# A minibinder against a Flavobacteriaceae shikimate kinase

The starting design is an 81-residue helical minibinder that meets shikimate kinase mainly through its third and fourth helices and the loop leading into them.

Target sequence: MKKIIICGYMGSGKTTIARLLALATEIPHLDLDEIIVREAQKSVQQIFEQDGEIKFRKMEHTLLKGLLDVEDEFILSVGGGTPCYANNHLFLQREDVISIYLKAGIPQIIERTTAQGTSRPLIDKLSGQELYDFIGQHLFERSYYYNHAKHTVVTDGKTPETIVNEIVSLL

Starting design: MSLEEEVKAFMEKLSPEQRKKFERALKDLFSEDEFNPVDSFDAENAENYGKAIGLSSDLFFEHYKLMMKLRDAEREEKRRQ

The binder's loop lies across target Ile54, Lys58, His61 and Tyr85. Helix 3 reaches from target Phe134, His138 and Arg142 to Phe48 and Glu53, while helix 4 brings aromatic side chains against the target loop carrying Pro121 and Leu122. Helix 2 adds contacts around target Glu49 and Ile54.

All structures and binding outcomes here are predictions, with no affinity measurements behind them. Each variant is built on the working design, the best one so far, and compared with it.

## 1. F60Y

Binder Phe60, in helix 4, rests against target Pro121. With F60Y, the binder is predicted to rank above the starting design, and the variant becomes the working design.

Tyrosine keeps the proline contact, and nearby binder Ser57 gains a hydrogen bond to target Lys125. Aromatic rings stack well on proline, and a hydroxyl may suit a partly exposed position, although it has no evident partner.

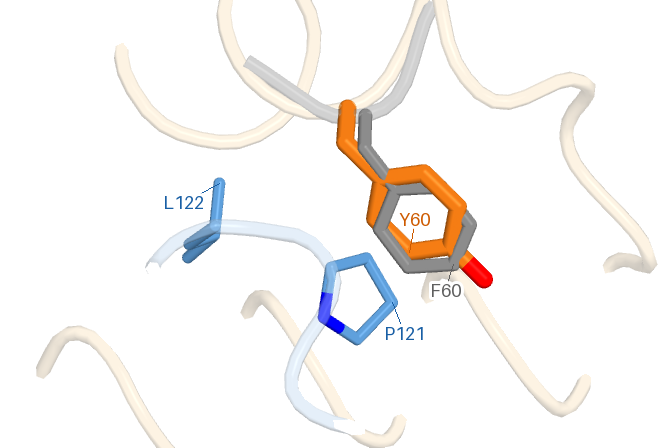
F60Y beside target Pro121 and Leu122, with the old side chain gray, the new one orange and target residues blue. Dashes in these pictures mark polar contacts in a single prediction; only those that persist from model to model count as bonds in the text.

## 2. F35D

Binder Phe35 extends from the loop to lie against target Arg57, Lys58, His61 and Ala86. Replacing it with aspartate makes predicted binding much worse.

Asp35 only grazes target Ala86 and Asn87. Despite the basic residues nearby, this patch seems to need a broad nonpolar group over its side chains, which a short carboxylate cannot supply.

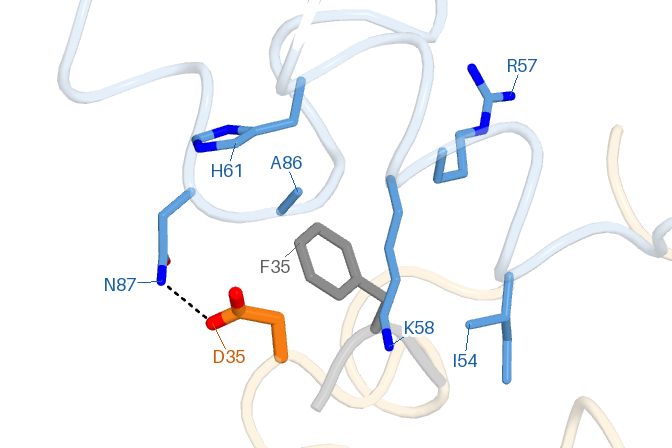
F35D with target Ile54, Arg57, Lys58, His61, Ala86 and Asn87.

## 3. N45S and Y49H

In helix 3, binder Asn45 hydrogen-bonds to target Glu53 and Tyr85, and binder Tyr49 leans on Glu53. After N45S and Y49H, the binder is expected to gain affinity over the working design, and both are carried forward.

Ser45 preserves the hydrogen bonds, while His49 adds one to target Glu53 and touches Phe48. Binder Lys21 also forms a salt bridge with target Glu49. Compact donors may fit well around Glu53, but neither replacement can be credited alone.

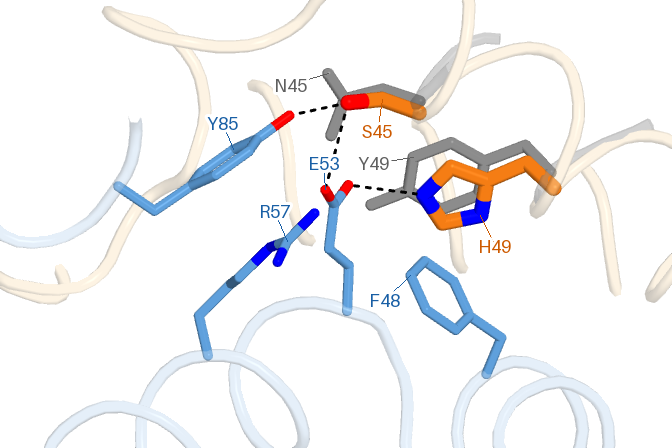
N45S and Y49H with target Phe48, Glu53, Arg57 and Tyr85.

## 4. K21N and F41I

Binder Lys21, in helix 2, pairs with target Glu49, while loop residue Phe41 only brushes target Glu53 and Tyr85. Following K21N and F41I, predicted affinity falls sharply relative to the working design.

Neither new residue holds a steady contact, and binder Pro37 leaves target Glu53 and Tyr85. The lost salt bridge, a reshaped loop, or both could be responsible.

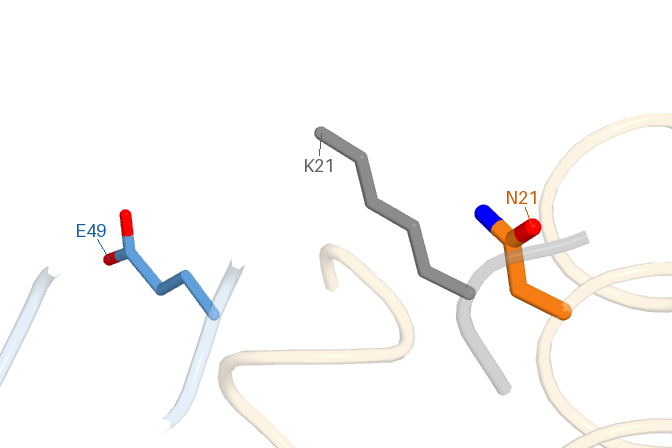
K21N near target Glu49.

## 5. N48Q and E74K

Binder Asn48, in helix 3, sits against target Phe48, whereas Glu74, in helix 4, has no stable partner on the target. The variant with N48Q and E74K is predicted to bind more tightly, and both replacements join the working design.

Gln48 still meets target Phe48, and Lys74 makes no lasting contact. Binder Asp33 loses its salt bridge to target Lys58, and Ser45 its hydrogen bond to target Glu53, so the contacts do not explain the gain. Glutamine and lysine are both comfortable in helices, which might contribute.

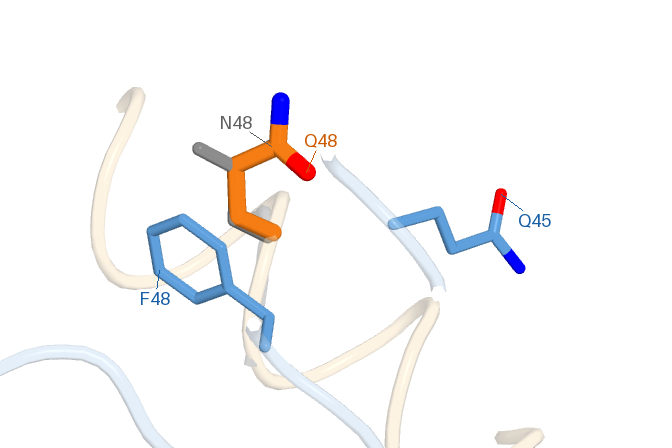
N48Q with target Gln45 and Phe48.

## 6. Y60F

Binder Tyr60 lies against target Pro121. With Y60F, which restores the original residue, the binder is predicted to rank below the working design.

Phenylalanine touches the same proline, and no other contact changes. The result agrees with the first variant: the hydroxyl appears to help, though no specific interaction accounts for it.

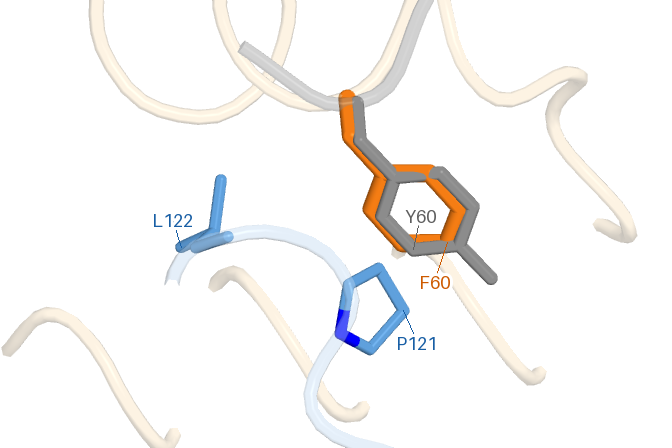
Y60F beside target Pro121 and Leu122.

## 7. A43R

Binder Ala43, at the start of helix 3, tucks against target Phe134 and His138. A43R weakens modelled binding severely.

Arginine keeps those neighbours, reaches target Gln137, hydrogen-bonds to the Phe134 backbone and forms a salt bridge with Glu141. These additions probably fail to repay the cost of fitting a long, charged side chain where a methyl group sat.

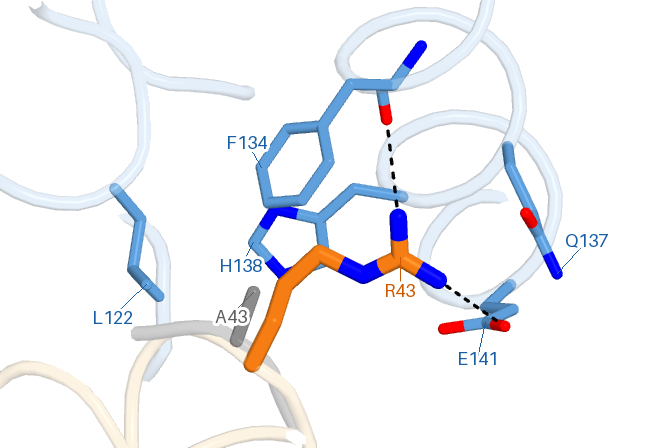
A43R with target Leu122, Phe134, Gln137, His138 and Glu141.

## 8. K51F and Y60I

Binder Lys51, in helix 3, lies against target Gln45 and Pro121, and binder Tyr60 meets the same proline. After K51F and Y60I, the binder is expected to lose a great deal of affinity.

Phe51 retains the lysine's neighbours, and Ile60 touches target Pro121 and Leu122. Extra hydrophobic contact apparently is not enough here, although the pair leaves open which replacement does the damage.

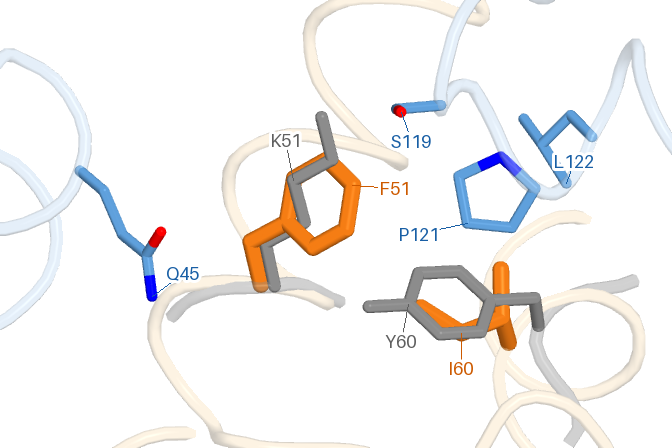
K51F and Y60I with target Gln45, Ser119, Pro121 and Leu122.

## 9. Y60M

Here methionine alone replaces binder Tyr60, the ring against target Pro121. Predicted affinity decreases relative to the working design.

Met60 reaches both Pro121 and Leu122 of the target, and some polar contacts appear elsewhere, including binder Asp58 with target Lys125. Even so, a flexible chain seems a poorer partner for the proline than tyrosine's flat face.

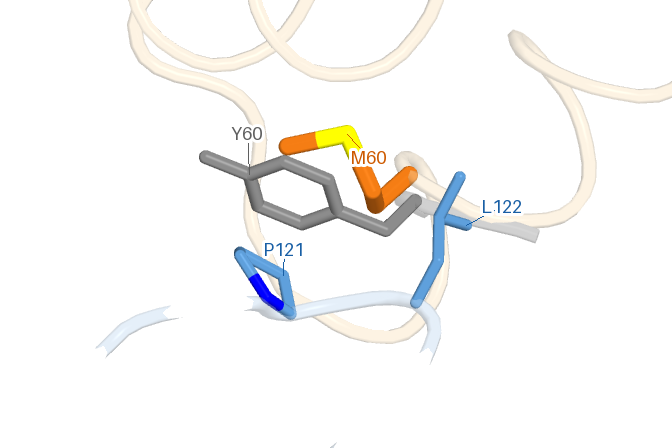
Y60M beside target Pro121 and Leu122.

## 10. K21E and A52N

Binder Lys21 forms a salt bridge with target Glu49, and binder Ala52, in helix 3, nestles against target Phe48 and Glu49. With K21E and A52N, modelled binding is far looser.

Asn52 hydrogen-bonds to target Gln45 and the Phe48 backbone, but Glu21 finds no partner, and binder Arg24 and Asp28 lose contacts with target Gln50 and Ile54. Repulsion from Glu49 may displace helix 2, or asparagine may crowd the alanine's site.

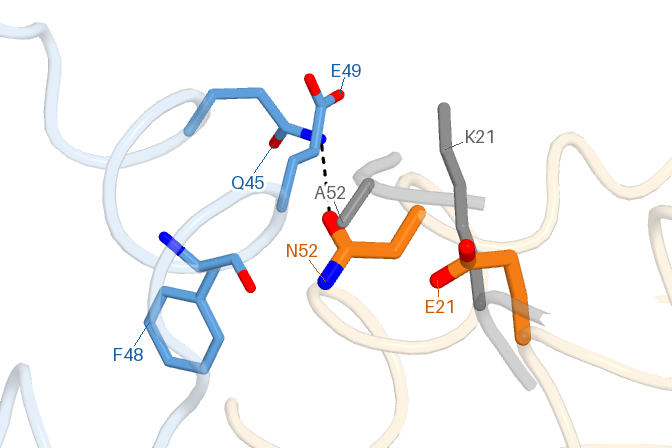
A52N and K21E with target Gln45, Phe48 and Glu49.

## 11. N36D

Binder Asn36, in the loop, makes only glancing contact with target Ile54. With N36D, the binder is predicted to rank far below the working design.

Asp36 has no steady target contact, and its neighbour Pro37 shifts from target Glu53 and Tyr85 to Ile54. Asparagine may help set the loop's shape, and extra negative charge could be awkward in an already acidic loop near target Glu53.

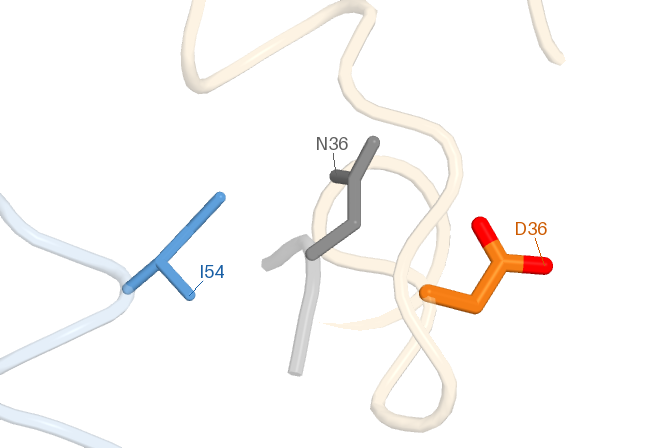
N36D near target Ile54.

## 12. K51E and Y64E

Binder Lys51 touches target Gln45 and Pro121, while Tyr64, in helix 4, covers target Leu122 and Phe134. Together, K51E and Y64E make predicted binding much worse.

Glu51 keeps its neighbours and adds a backbone hydrogen bond to target Gln45. Glu64 loses target Phe134, and binder Ala43 loses target His138. A carboxylate on that hydrophobic patch is a plausible cause, but the charge reversal at position 51 may share the blame.

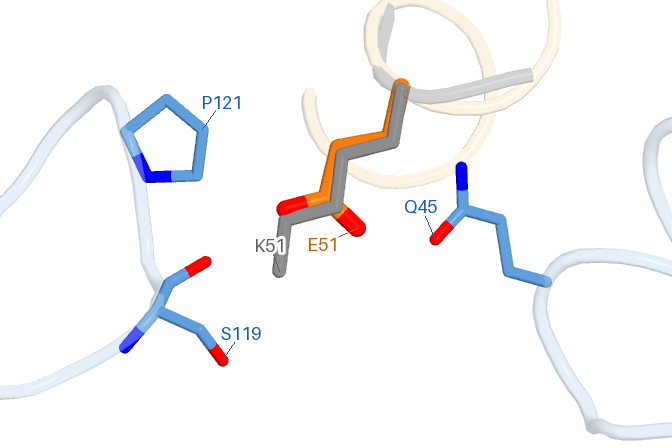
K51E with target Gln45, Ser119 and Pro121.

## 13. Y60I

Isoleucine now replaces binder Tyr60, against target Pro121, with no accompanying change. After Y60I, the binder is expected to show a large loss in affinity.

Ile60 still touches the proline, but binder Pro37 leaves target Tyr85 and His49 leaves target Phe48. A side chain branched close to the backbone may seat helix 4 differently. Y60I alone could therefore account for the loss in variant 8, leaving the effect of K51F unknown.

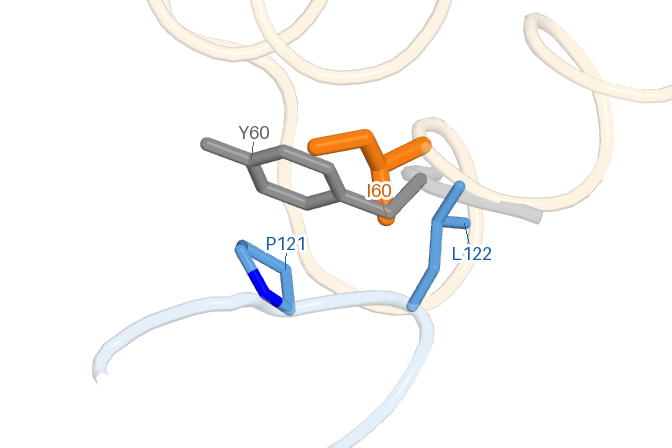
Y60I beside target Pro121 and Leu122.

## 14. S40G

Binder Ser40, in the loop, hydrogen-bonds to the backbone of target Cys84, lies against Tyr85 and bonds to it through its own backbone. Following S40G, predicted affinity increases, and glycine enters the working design.

Gly40 keeps just the backbone bond to target Tyr85. However, the backbone of binder Asp39 now bonds to target Tyr145, and binder Arg71 pairs with target Glu141. Glycine's conformational freedom probably lets the loop settle more favorably.

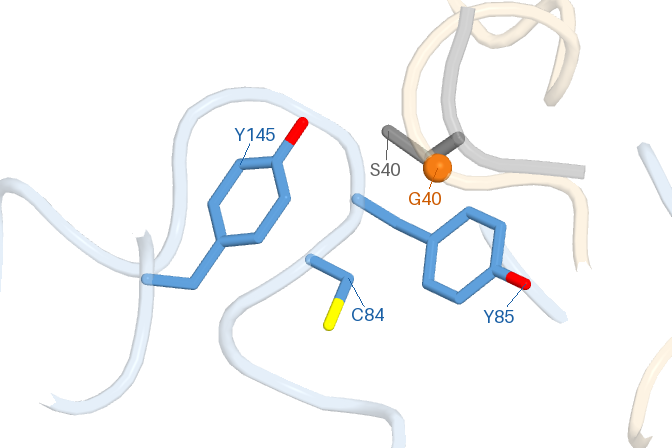
S40G with target Cys84, Tyr85 and Tyr145.

## 15. N36L and E44N

Binder Asn36 skims target Ile54, and Glu44, in helix 3, lies along target Arg142 in a salt bridge. The variant with N36L and E44N is predicted to bind far more weakly.

Leu36 contacts target Glu53, Ile54 and Tyr85, while binder Pro37 loses Glu53 and binder Arg24 loses its backbone partners on the target. Asn44 hardly reaches Arg142. Either a disturbed loop, as suspected for N36D, or the shorter side chain at position 44 could explain the loss.

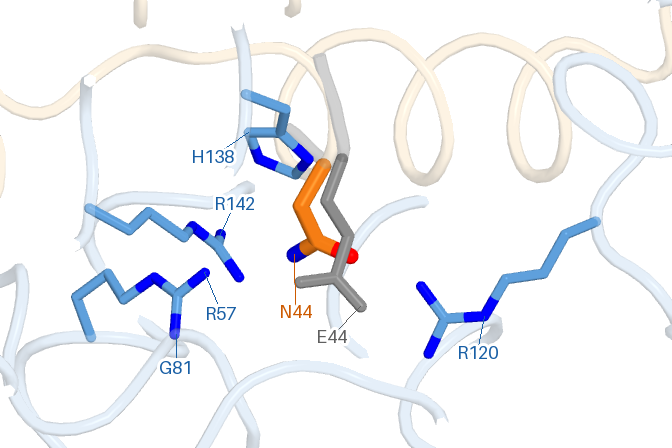
E44N with target Arg57, Gly81, Arg120, His138 and Arg142.

## 16. D58N

Binder Asp58, in helix 4, has only a marginal contact with target Lys125 in the working design. With D58N, the binder is predicted to rank alongside the working design, which stays unchanged.

Asn58 has no persistent partner. The salt bridge to target Lys125 comes and goes between variants, and probably contributes little.

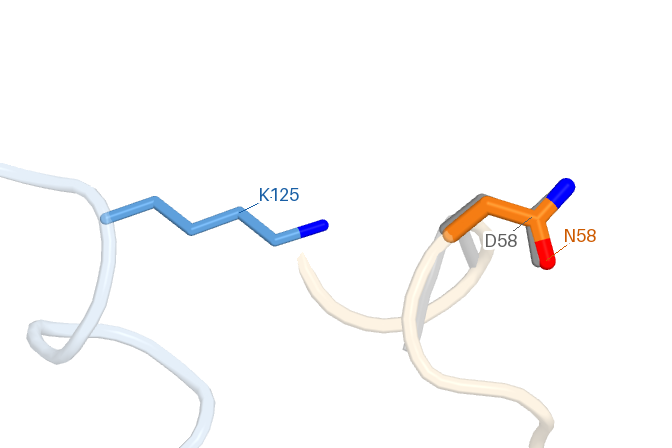
D58N near target Lys125.

## 17. A43L and Y60R

Binder Ala43 sits against target Phe134 and His138, and binder Tyr60 against target Pro121. With A43L and Y60R, modelled binding worsens.

Leu43 extends to target Leu122 and Ile123, and Arg60 stays on the proline, but binder Glu47 loses target Arg120 and Pro121. Leucine's bulk may nudge helix 3 aside. However, every other departure from Tyr60 also loses ground, so leucine's share is uncertain.

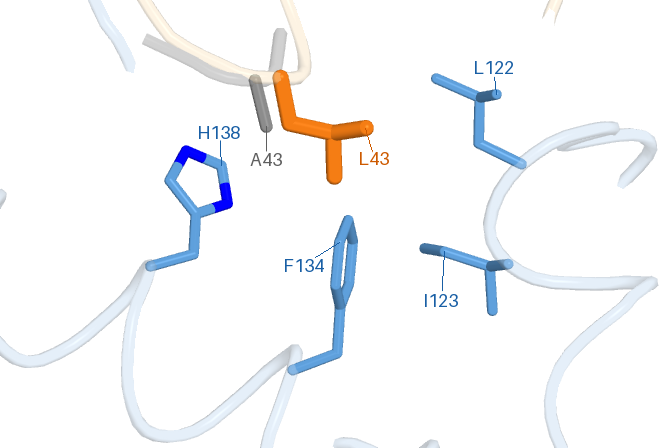
A43L with target Leu122, Ile123, Phe134 and His138.

## 18. E44Q

Binder Glu44 runs alongside target Arg142 and forms a salt bridge with it. After E44Q, the binder is expected to have about the same affinity, and the working design keeps glutamate.

Gln44 still lies against the arginine and now hydrogen-bonds to it. Reach and a polar tip seem to matter more than charge, consistent with the shorter asparagine losing its hold in variant 15.

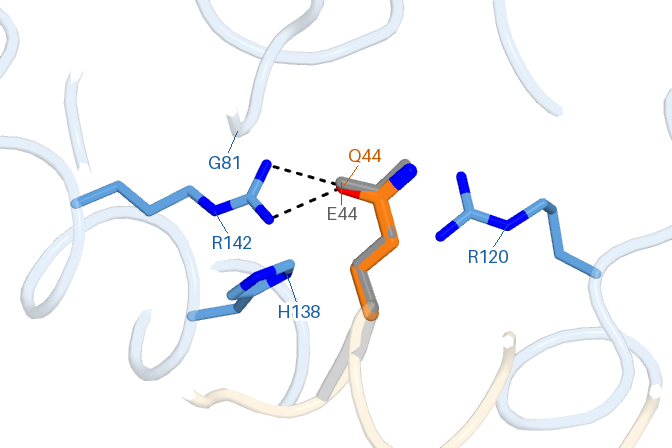
E44Q with target Gly81, Arg120, His138 and Arg142.

## The best design and what the target favors

The best design is variant 14, carrying S40G, N45S, N48Q, Y49H, F60Y and E74K. It is predicted to bind far better than the starting design, with a confidently modelled interface.

Final design: MSLEEEVKAFMEKLSPEQRKKFERALKDLFSEDEFNPVDGFDAESAEQHGKAIGLSSDLYFEHYKLMMKLRDAKREEKRRQ

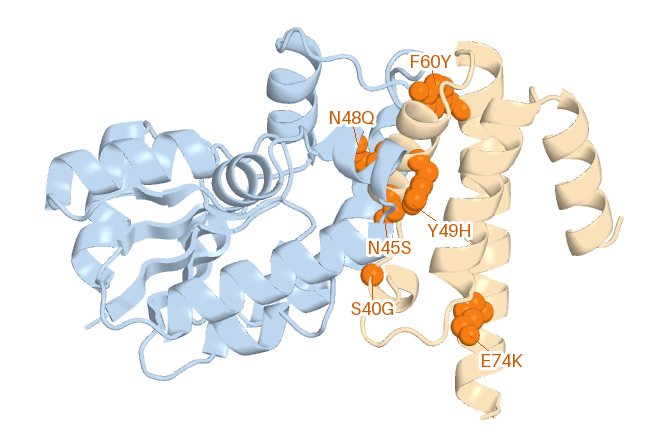
The final complex, with the target pale blue, the binder pale orange and side chains that differ from the start as orange spheres.

The predictions favor aromatic side chains at two sites. Binder Phe35 covers target Lys58, His61 and Ala86, where aspartate does poorly. Against target Pro121, position 60 prefers tyrosine to phenylalanine, methionine and especially isoleucine. Binder Phe61 and Tyr64 cover target Leu122 and Phe134, though neither is tested alone.

They also favor small residues at close approaches: alanine at binder position 43 against target Phe134 and His138, and glycine at 40 beside target Tyr85. Binder Asn36 is best retained despite its scant contact, probably for the loop's shape.

Around target Phe48, Glu53 and Tyr85, the favored binder residues are the polar Ser45, Gln48 and His49, each introduced as part of a pair. Position 44 accepts glutamate or glutamine against target Arg142, and the charge at 58 appears dispensable. Binder Lys21, opposite target Glu49, and Lys51 and Ala52 are worth keeping, although that evidence comes only from paired replacements.

The models argue against trading interface rings for acids, placing arginine at position 43, adding negative charge at 35 or 36, and assuming that more contacts mean tighter binding.